Mutating an antibody Fv against a DUF2693 domain-containing protein

The starting design is an antibody Fv that sits on its target, a DUF2693 domain-containing protein, using loops from both the heavy chain (HC) and the light chain (LC). Every structure and binding outcome here is a computed prediction, not a measurement.

Target: MKTLLFKIAHSIKANYSTFSDALKQAWKIIKLRMKMKFINVVFQYKKVDGSIRNAVGTLNVSYESKGGKSVNYSVVNYFDIESNGWRSFKAENLI

Starting design: VH: QITLKESGPTLVKPTQTLTLTCTFSGFSADSDKVMLSWIRQPPGKALEWLASIGKGDFTLNNPSLKSRLTVTKDTSKNQVVLTMTNMDPVDTATYYCARVRVERGYTHMMDVWGQGTLVTVSS VL: DIQMTQSPSSLSTSVGDRVTITCRASQGIYNALAWYQQKPGKAPKLLIYAASKLQSGVASRFSGSGSGTDFTFTISSLQPEDVATYFCQQDFPTPWTFGQGTKLEIK

Folding the sequences together gives this model.
Amino acid sequence: MKTLLFKIAHSIKANYSTFSDALKQAWKIIKLRMKMKFINVVFQYKKVDGSIRNAVGTLNVSYESKGGKSVNYSVVNYFDIESNGWRSFKAENLI
Amino acid sequence: QITLKESGPTLVKPTQTLTLTCTFSGFSADSDKVMLSWIRQPPGKALEWLASIGKGDFTLNNPSLKSRLTVTKDTSKNQVVLTMTNMDPVDTATYYCARVRVERGYTHMMDVWGQGTLVTVSS
Amino acid sequence: DIQMTQSPSSLSTSVGDRVTITCRASQGIYNALAWYQQKPGKAPKLLIYAASKLQSGVASRFSGSGSGTDFTFTISSLQPEDVATYFCQQDFPTPWTFGQGTKLEIK
């Protein structure tokens, strides 16, 4: 909860001039993940190539092998409803 | 067996705060596979979703009513509580508590409902 | 907010007839649609979820189809106990919204 917030923020802090800004982004990630546990969520993120993805995603799936063991706090995994498969994006790129 | 029952006042004066309690049994509210929802139905009108609450106190609110609504959960008592401020005669409705079953990010919507409680807002 | 529009608003037909009710969403909602039955003075009962999946314990004469914006609810052979109001509800996105209902009567 608070520990996850700080772990995400520390993992992305190099992208921000203040840690407070990293915390704001980390909080957006936590809110998104919490919603995706219960409903399909529409969100946007910048892909690696710079273009914007309009995503519909969920984390309410039967299996827990969604990359939780890798413990990469700077990457967000989600199940993409439109592509019917797992996708990921960099936490700092959530819009 | 799954049951839900709404309780609280049946008559409320305008401007007062309504507090309704949903007491449930037969399932755990400490699961990311369920939510508890409040829905109302004004006499002769369509149902209106008010709010839902899930594991870890995750809450969804109808934006049109967000400033007036608070939903809390007490898992030790198997209760969900709706608080709605500044009641008005247009809020007269039957208020329902319902269980939502969740699968792969879509909901199996209100699969079990309480019997409902009529709340009248009148001077 | 997504507006759910049902047709017809009321329907009177005979026991044994096939009943068809439609629901249209004001924008695409994938298959995120449920159908409910509500008898006077009673709480709604879930019949169909995810547009076409039959809720446990619901009679097989009830069915649903559709995706995107256009959805259909069917009773294959009307029974006397099916007199009720039927309505749809979308569950993507929030706020979750309901149709106004279709009153079904037996002639």

Numbering is sequential along each chain. HC Asp32, Met35, Phe58 and Val102 gather around Phe38 in a target helix, and HC Leu60 rests on target Ile39 in the adjoining loop. The HC also hydrogen-bonds to target Asn40 and Asn60, while LC Tyr30 and Phe92 cover a patch including target Val42, Val56 and Glu82. Each mutant is made from, and compared with, the working design, the best so far.

We begin with LC F92L, which replaces a ring lying against target Asn40, Val42 and Val56. Predicted binding is better than that of the starting design, so this becomes the working design. Leucine keeps target Asn40 and Val56, and LC Pro93 takes over Val42. The smaller side chain may let the loop settle differently, though some hydrogen bonds elsewhere disappear.

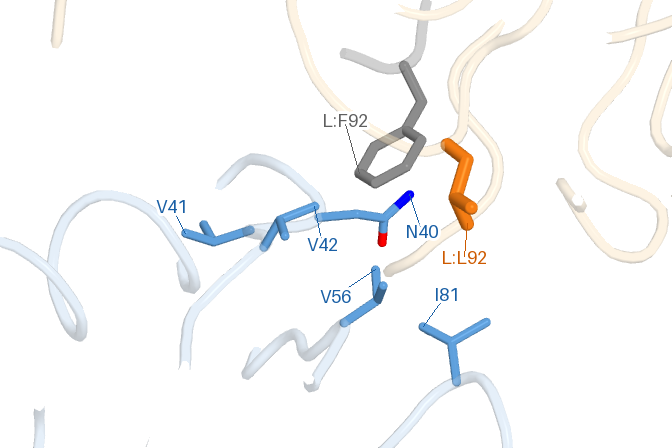
LC F92L, with the old side chain gray, the new one orange, and target residues including Asn40, Val42 and Val56 blue. These views use one predicted model apiece and draw its polar contacts as dashes; a bond that most other predictions lack is treated as absent in the text.

HC F58V changes a residue touching target Met34, Lys35 and Phe38. In this binder, it is a large setback for predicted binding. The Fv cannot be placed reliably, so there are no new contacts to inspect. Valine is probably too short to cover the helix as the ring does.

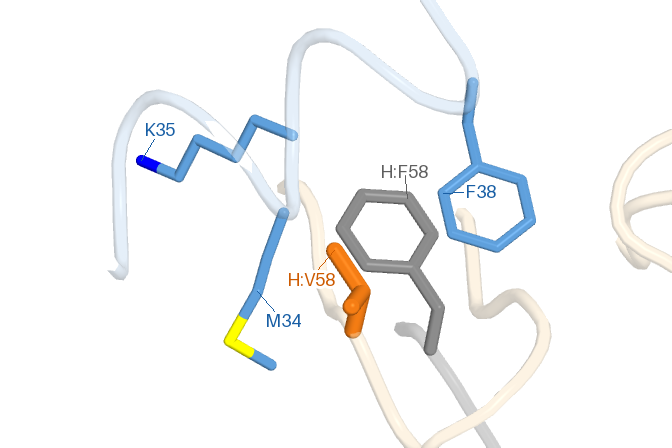
HC F58V beside target Met34, Lys35 and Phe38.

HC E103L alters a CDR-H3 glutamate with no lasting hold on the target. It strengthens modelled binding and is kept. Leucine makes no consistent contact either, so the contacts do not explain the gain.

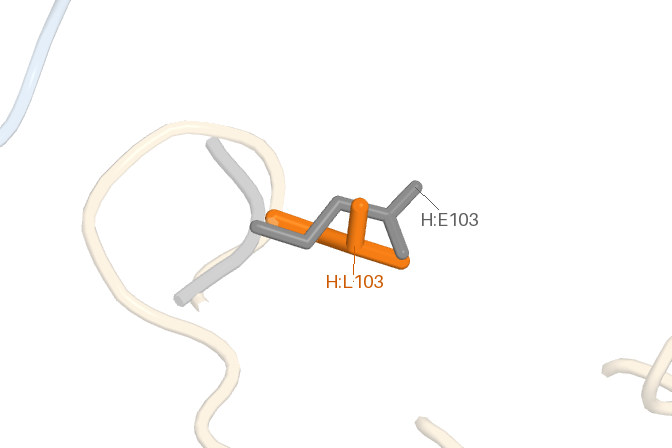
HC E103L, with no target residue near enough to draw.

HC L60D puts a charge where leucine now only grazes target Ile39. The computed verdict is inconsequential, and leucine stays. Aspartate sits against target Ile39 while LC Trp96 loses that contact, so the shifts may cancel.

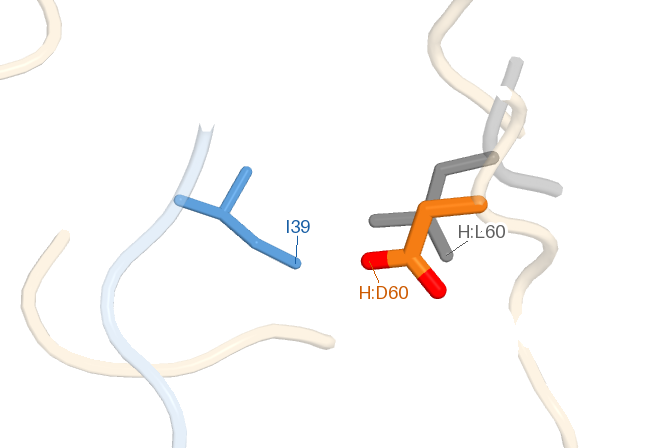
HC L60D beside target Ile39.

HC G105A adds a methyl group to a glycine whose backbone hydrogen-bonds to target Thr58. Predicted binding is worse than that of the working design. Alanine meets target Phe79, but that hydrogen bond goes, as does one from HC Lys33 to target Asn60. The loop may need glycine's small size or flexibility.

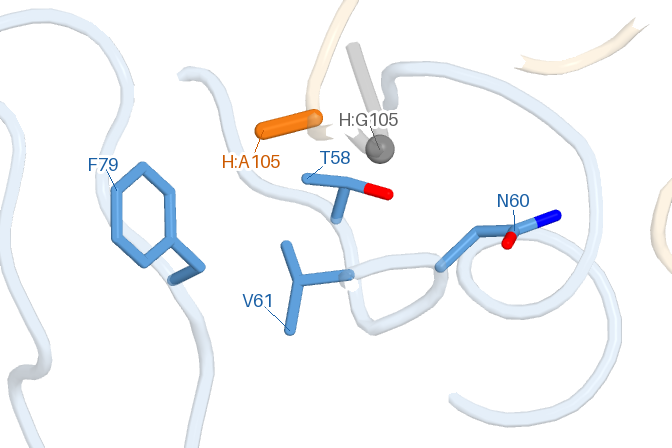
HC G105A among target Thr58, Asn60, Val61 and Phe79.

HC K55M, HC H108S and LC Y30K come together. Beforehand, the lysine touches target Phe38, the histidine bonds to that residue's backbone and touches target Ile39, and the tyrosine covers target Ile81 and Glu82. The combination is a major setback for modelled binding. Methionine keeps target Phe38, serine makes no stable contact, and the new lysine forms a salt bridge with target Glu82 but leaves Ile81. Lost packing and hydrogen bonds probably outweigh the charge pair, though no single mutation can be blamed.

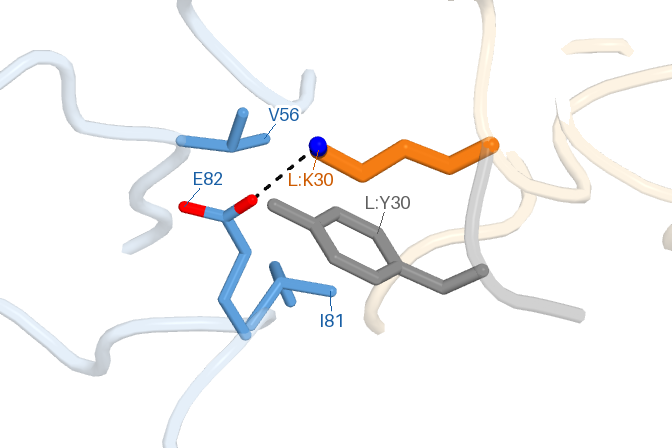
LC Y30K beside target Val56, Ile81 and Glu82.

HC Y106R replaces a tyrosine that lies on target Phe79 and Ile81 and bonds through its backbone to target Asn40. It weakens predicted binding. Arginine merely brushes target Asn40, suggesting that a flexible, charged side chain is a poor substitute for a ring on this hydrophobic patch.

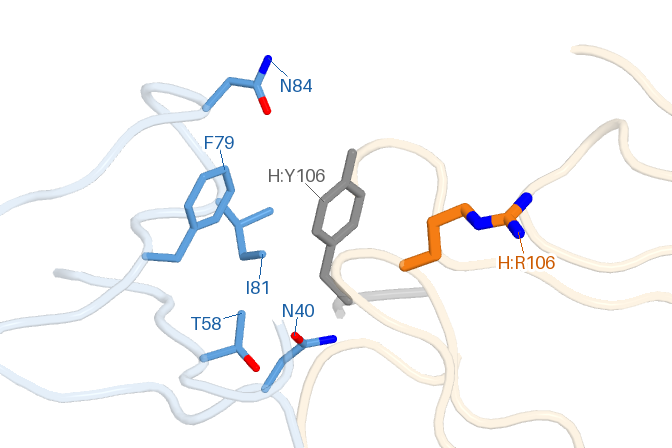
HC Y106R near target Asn40, Phe79 and Ile81.

HC F58V returns, now with HC Leu103 present and the ring contacting target Phe38 and Ile39. The computed verdict is strongly detrimental. Again no dependable placement emerges, which supports reading this ring as an anchor.

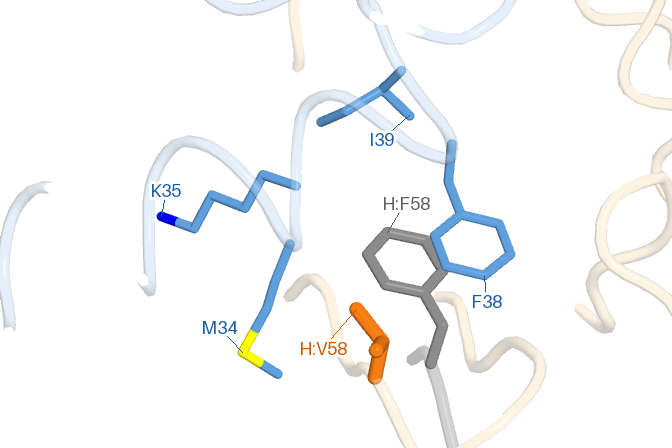
HC F58V beside target Met34, Lys35, Phe38 and Ile39.

LC L92H exchanges a leucine that touches target Val56 and bonds through its backbone to target Asn40. Predicted binding is far worse than that of the working design. The arrangement of the complex becomes uncertain. Histidine may be too polar for a site that accepts leucine and phenylalanine.

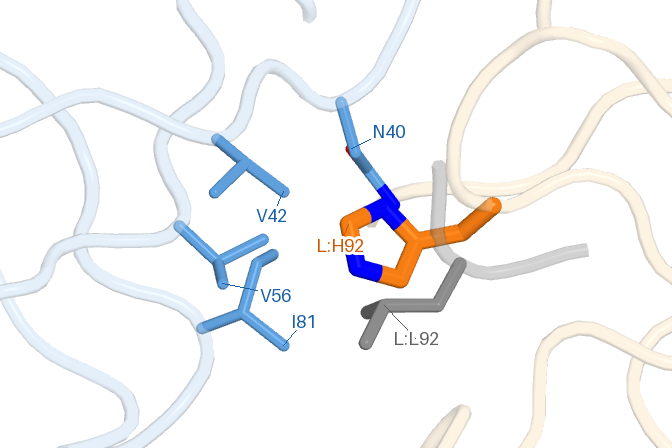
LC L92H among target Asn40, Val42, Val56 and Ile81.

The next mutant combines HC G105K, LC D91N and LC T94Q. The glycine and aspartate make backbone hydrogen bonds to target Thr58 and Asn40 respectively, and the threonine rests on target Ile39. Together they are a severe setback for expected binding. Both bonds vanish, lysine only skims target Asn60, and glutamine hardly reaches target Ile39. Crowding at the glycine site would fit the alanine result, but the effects cannot be separated.

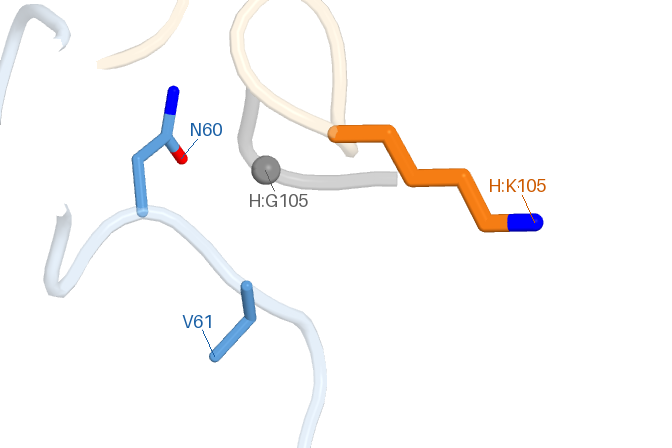
HC G105K beside target Asn60 and Val61.

Now take HC R104P with LC L92F and LC P93L. The arginine grazes target Val61, the leucine contacts target Asn40 and Val56, and the proline touches target Val42. The set strengthens predicted binding and is carried forward. LC Phe92 keeps the backbone bond to target Asn40 and adds packing there and on Ile81, while LC Leu93 spans target Asn40 and Val42. HC Pro104 lightly touches target Asn60 through Ser62. Broader LC packing or a stiffer CDR-H3 could be responsible, but neither is tested alone.

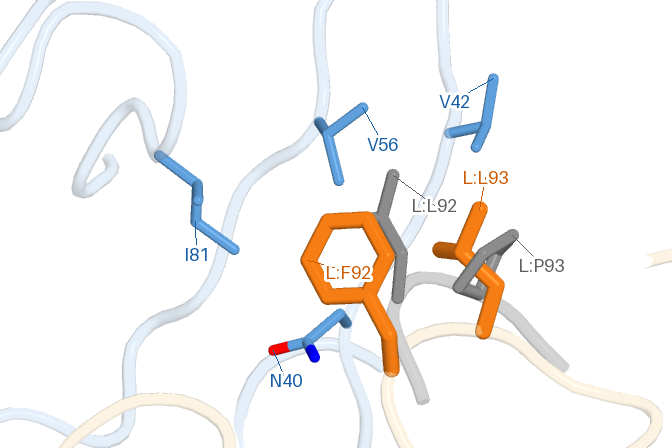
LC L92F and P93L with target Asn40, Val42, Val56 and Ile81.

HC D32Y, V34Y and H108F follow as a group. The aspartate brushes target Lys37 and Phe38, the valine brushes target Phe38, and the histidine still bonds to that residue's backbone and touches target Ile39. The computed verdict is detrimental. HC Tyr32 and Phe108 both lie against target Phe38, while HC Tyr34 finds no regular partner. Phenylalanine cannot supply histidine's hydrogen bond, one possible cost among these changes.

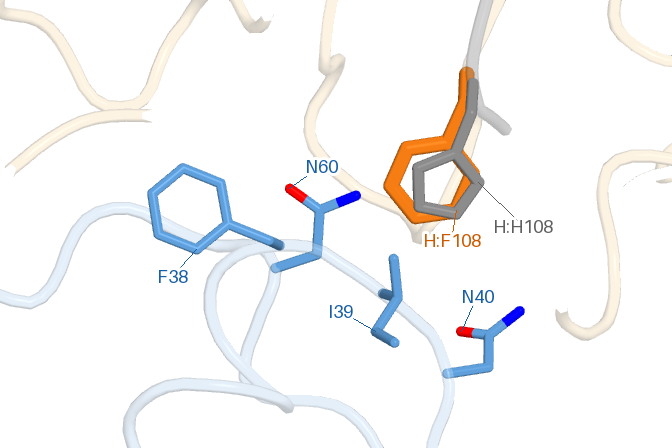
HC H108F among target Phe38, Ile39, Asn40 and Asn60.

HC K55L replaces a lysine now in only light contact with target Phe38. Predicted binding is on par with that of the working design, which is retained. Leucine just skims target Met34 and Phe38, probably burying too little surface to matter.

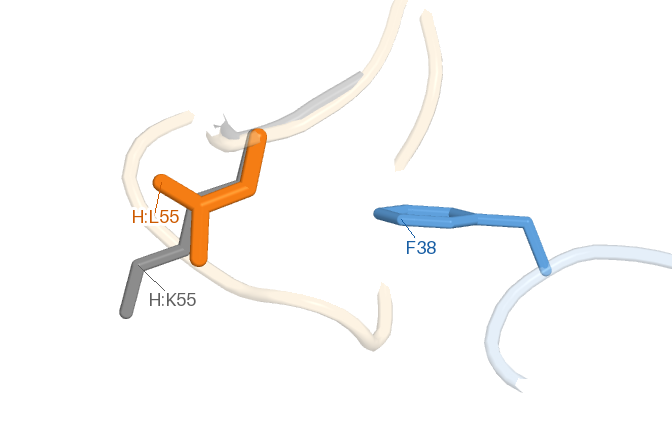
HC K55L beside target Phe38.

HC L60D is tried on the current background, where leucine lies against target Ile39. Here it is an improvement for modelled binding, and it is kept. Aspartate holds target Ile39, HC Phe58 gains contact with that residue, and the HC Tyr106 backbone bonds to target Asn40, although other contacts drop out. Given the earlier neutral result, the benefit seems to depend on the surrounding sequence.

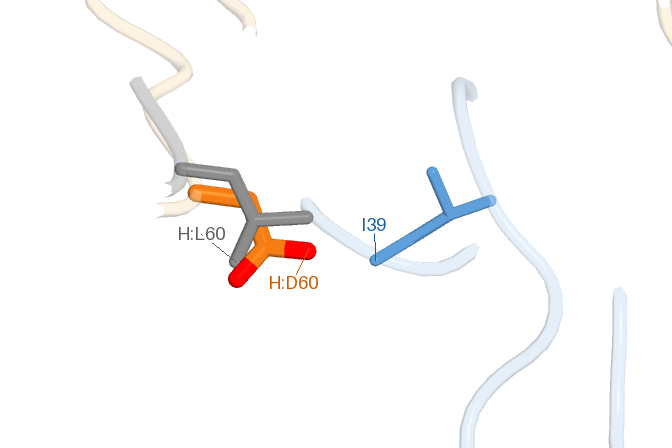
HC L60D next to target Ile39.

HC G56E gives a side chain to a position with no persistent target contact. It leaves predicted binding essentially unchanged and is not adopted. Glutamate touches target Met34 and forms a salt bridge with target Lys37. The cost of stripping water from the charges may offset their attraction.

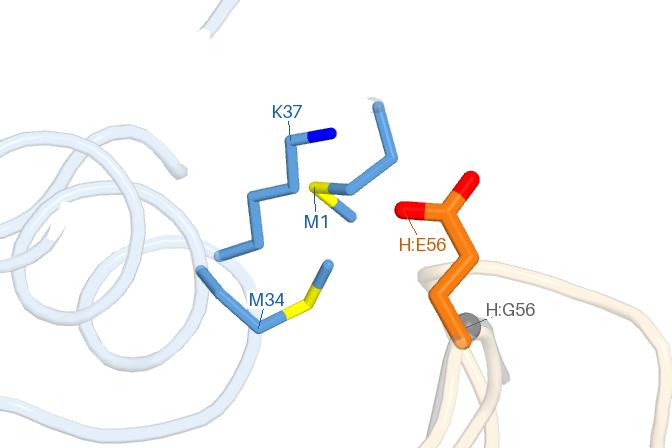
HC G56E near target Met1, Met34 and Lys37.

LC L93H swaps the leucine spanning target Asn40 and Val42. In the prediction, the mutation is detrimental. Histidine retains only target Val42, and LC Phe92 also loses its packing against target Asn40. A rigid, polar ring seems to fit this spot less well.

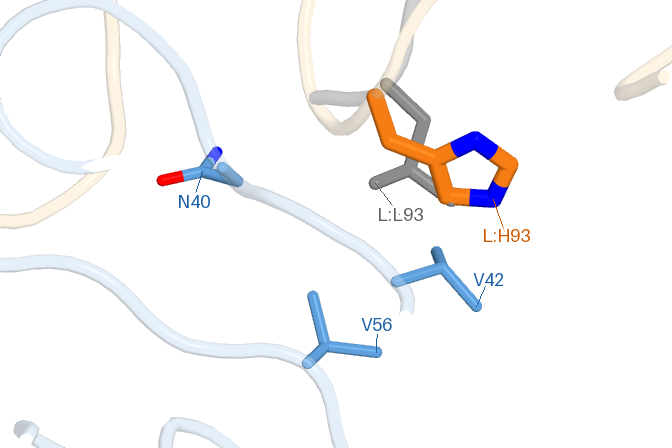
LC L93H with target Asn40, Val42 and Val56.

HC M35I changes a methionine touching target Phe38 and Ile39. Expected binding matches that of the working design, so methionine stays. Isoleucine keeps target Phe38, and LC Trp96 picks up target Ile39, perhaps compensating.

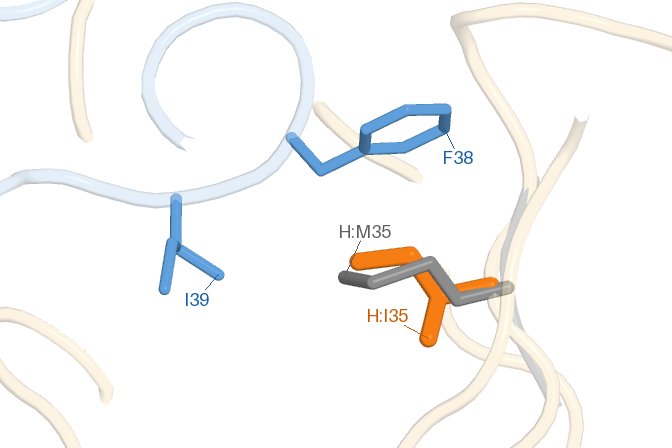
HC M35I beside target Phe38 and Ile39.

The best design overall carries HC L60D, E103L and R104P plus LC P93L, with LC position 92 back at phenylalanine. Its interface is modelled with confidence, and its predicted binding is far better than that of the start.

Final design: VH: QITLKESGPTLVKPTQTLTLTCTFSGFSADSDKVMLSWIRQPPGKALEWLASIGKGDFTDNNPSLKSRLTVTKDTSKNQVVLTMTNMDPVDTATYYCARVRVLPGYTHMMDVWGQGTLVTVSS VL: DIQMTQSPSSLSTSVGDRVTITCRASQGIYNALAWYQQKPGKAPKLLIYAASKLQSGVASRFSGSGSGTDFTFTISSLQPEDVATYFCQQDFLTPWTFGQGTKLEIK

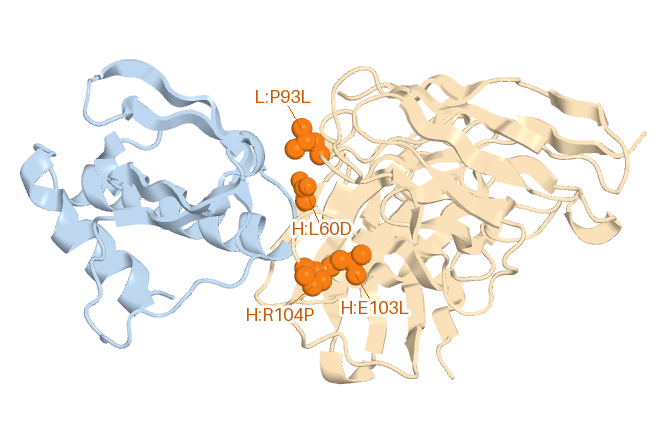
The whole final complex, with the target pale blue, the binder pale orange, and side chains that differ from the start as orange spheres.

For this target, the predictions favor hydrophobic cover over two patches. Around target Phe38 and Ile39, that means an aromatic ring at HC 58, supported by methionine or isoleucine at HC 35. Around target Val42 and Ile81, it means tyrosine at HC 106, phenylalanine or leucine at LC 92, and leucine at LC 93. The favored design also hydrogen-bonds to target Phe38 through HC His108, to target Asn40 through the backbones of HC Tyr106 and LC Phe92, and to target Asn60 through HC Gly105. Leucine is preferred to glutamate at HC 103, while aspartate at HC 60 helps only in the later background.

The predictions argue against shrinking HC Phe58, adding a side chain at HC 105, or placing arginine at HC 106 or histidine at LC 92 or 93. They also give no reason to assume that an added salt bridge makes a better design.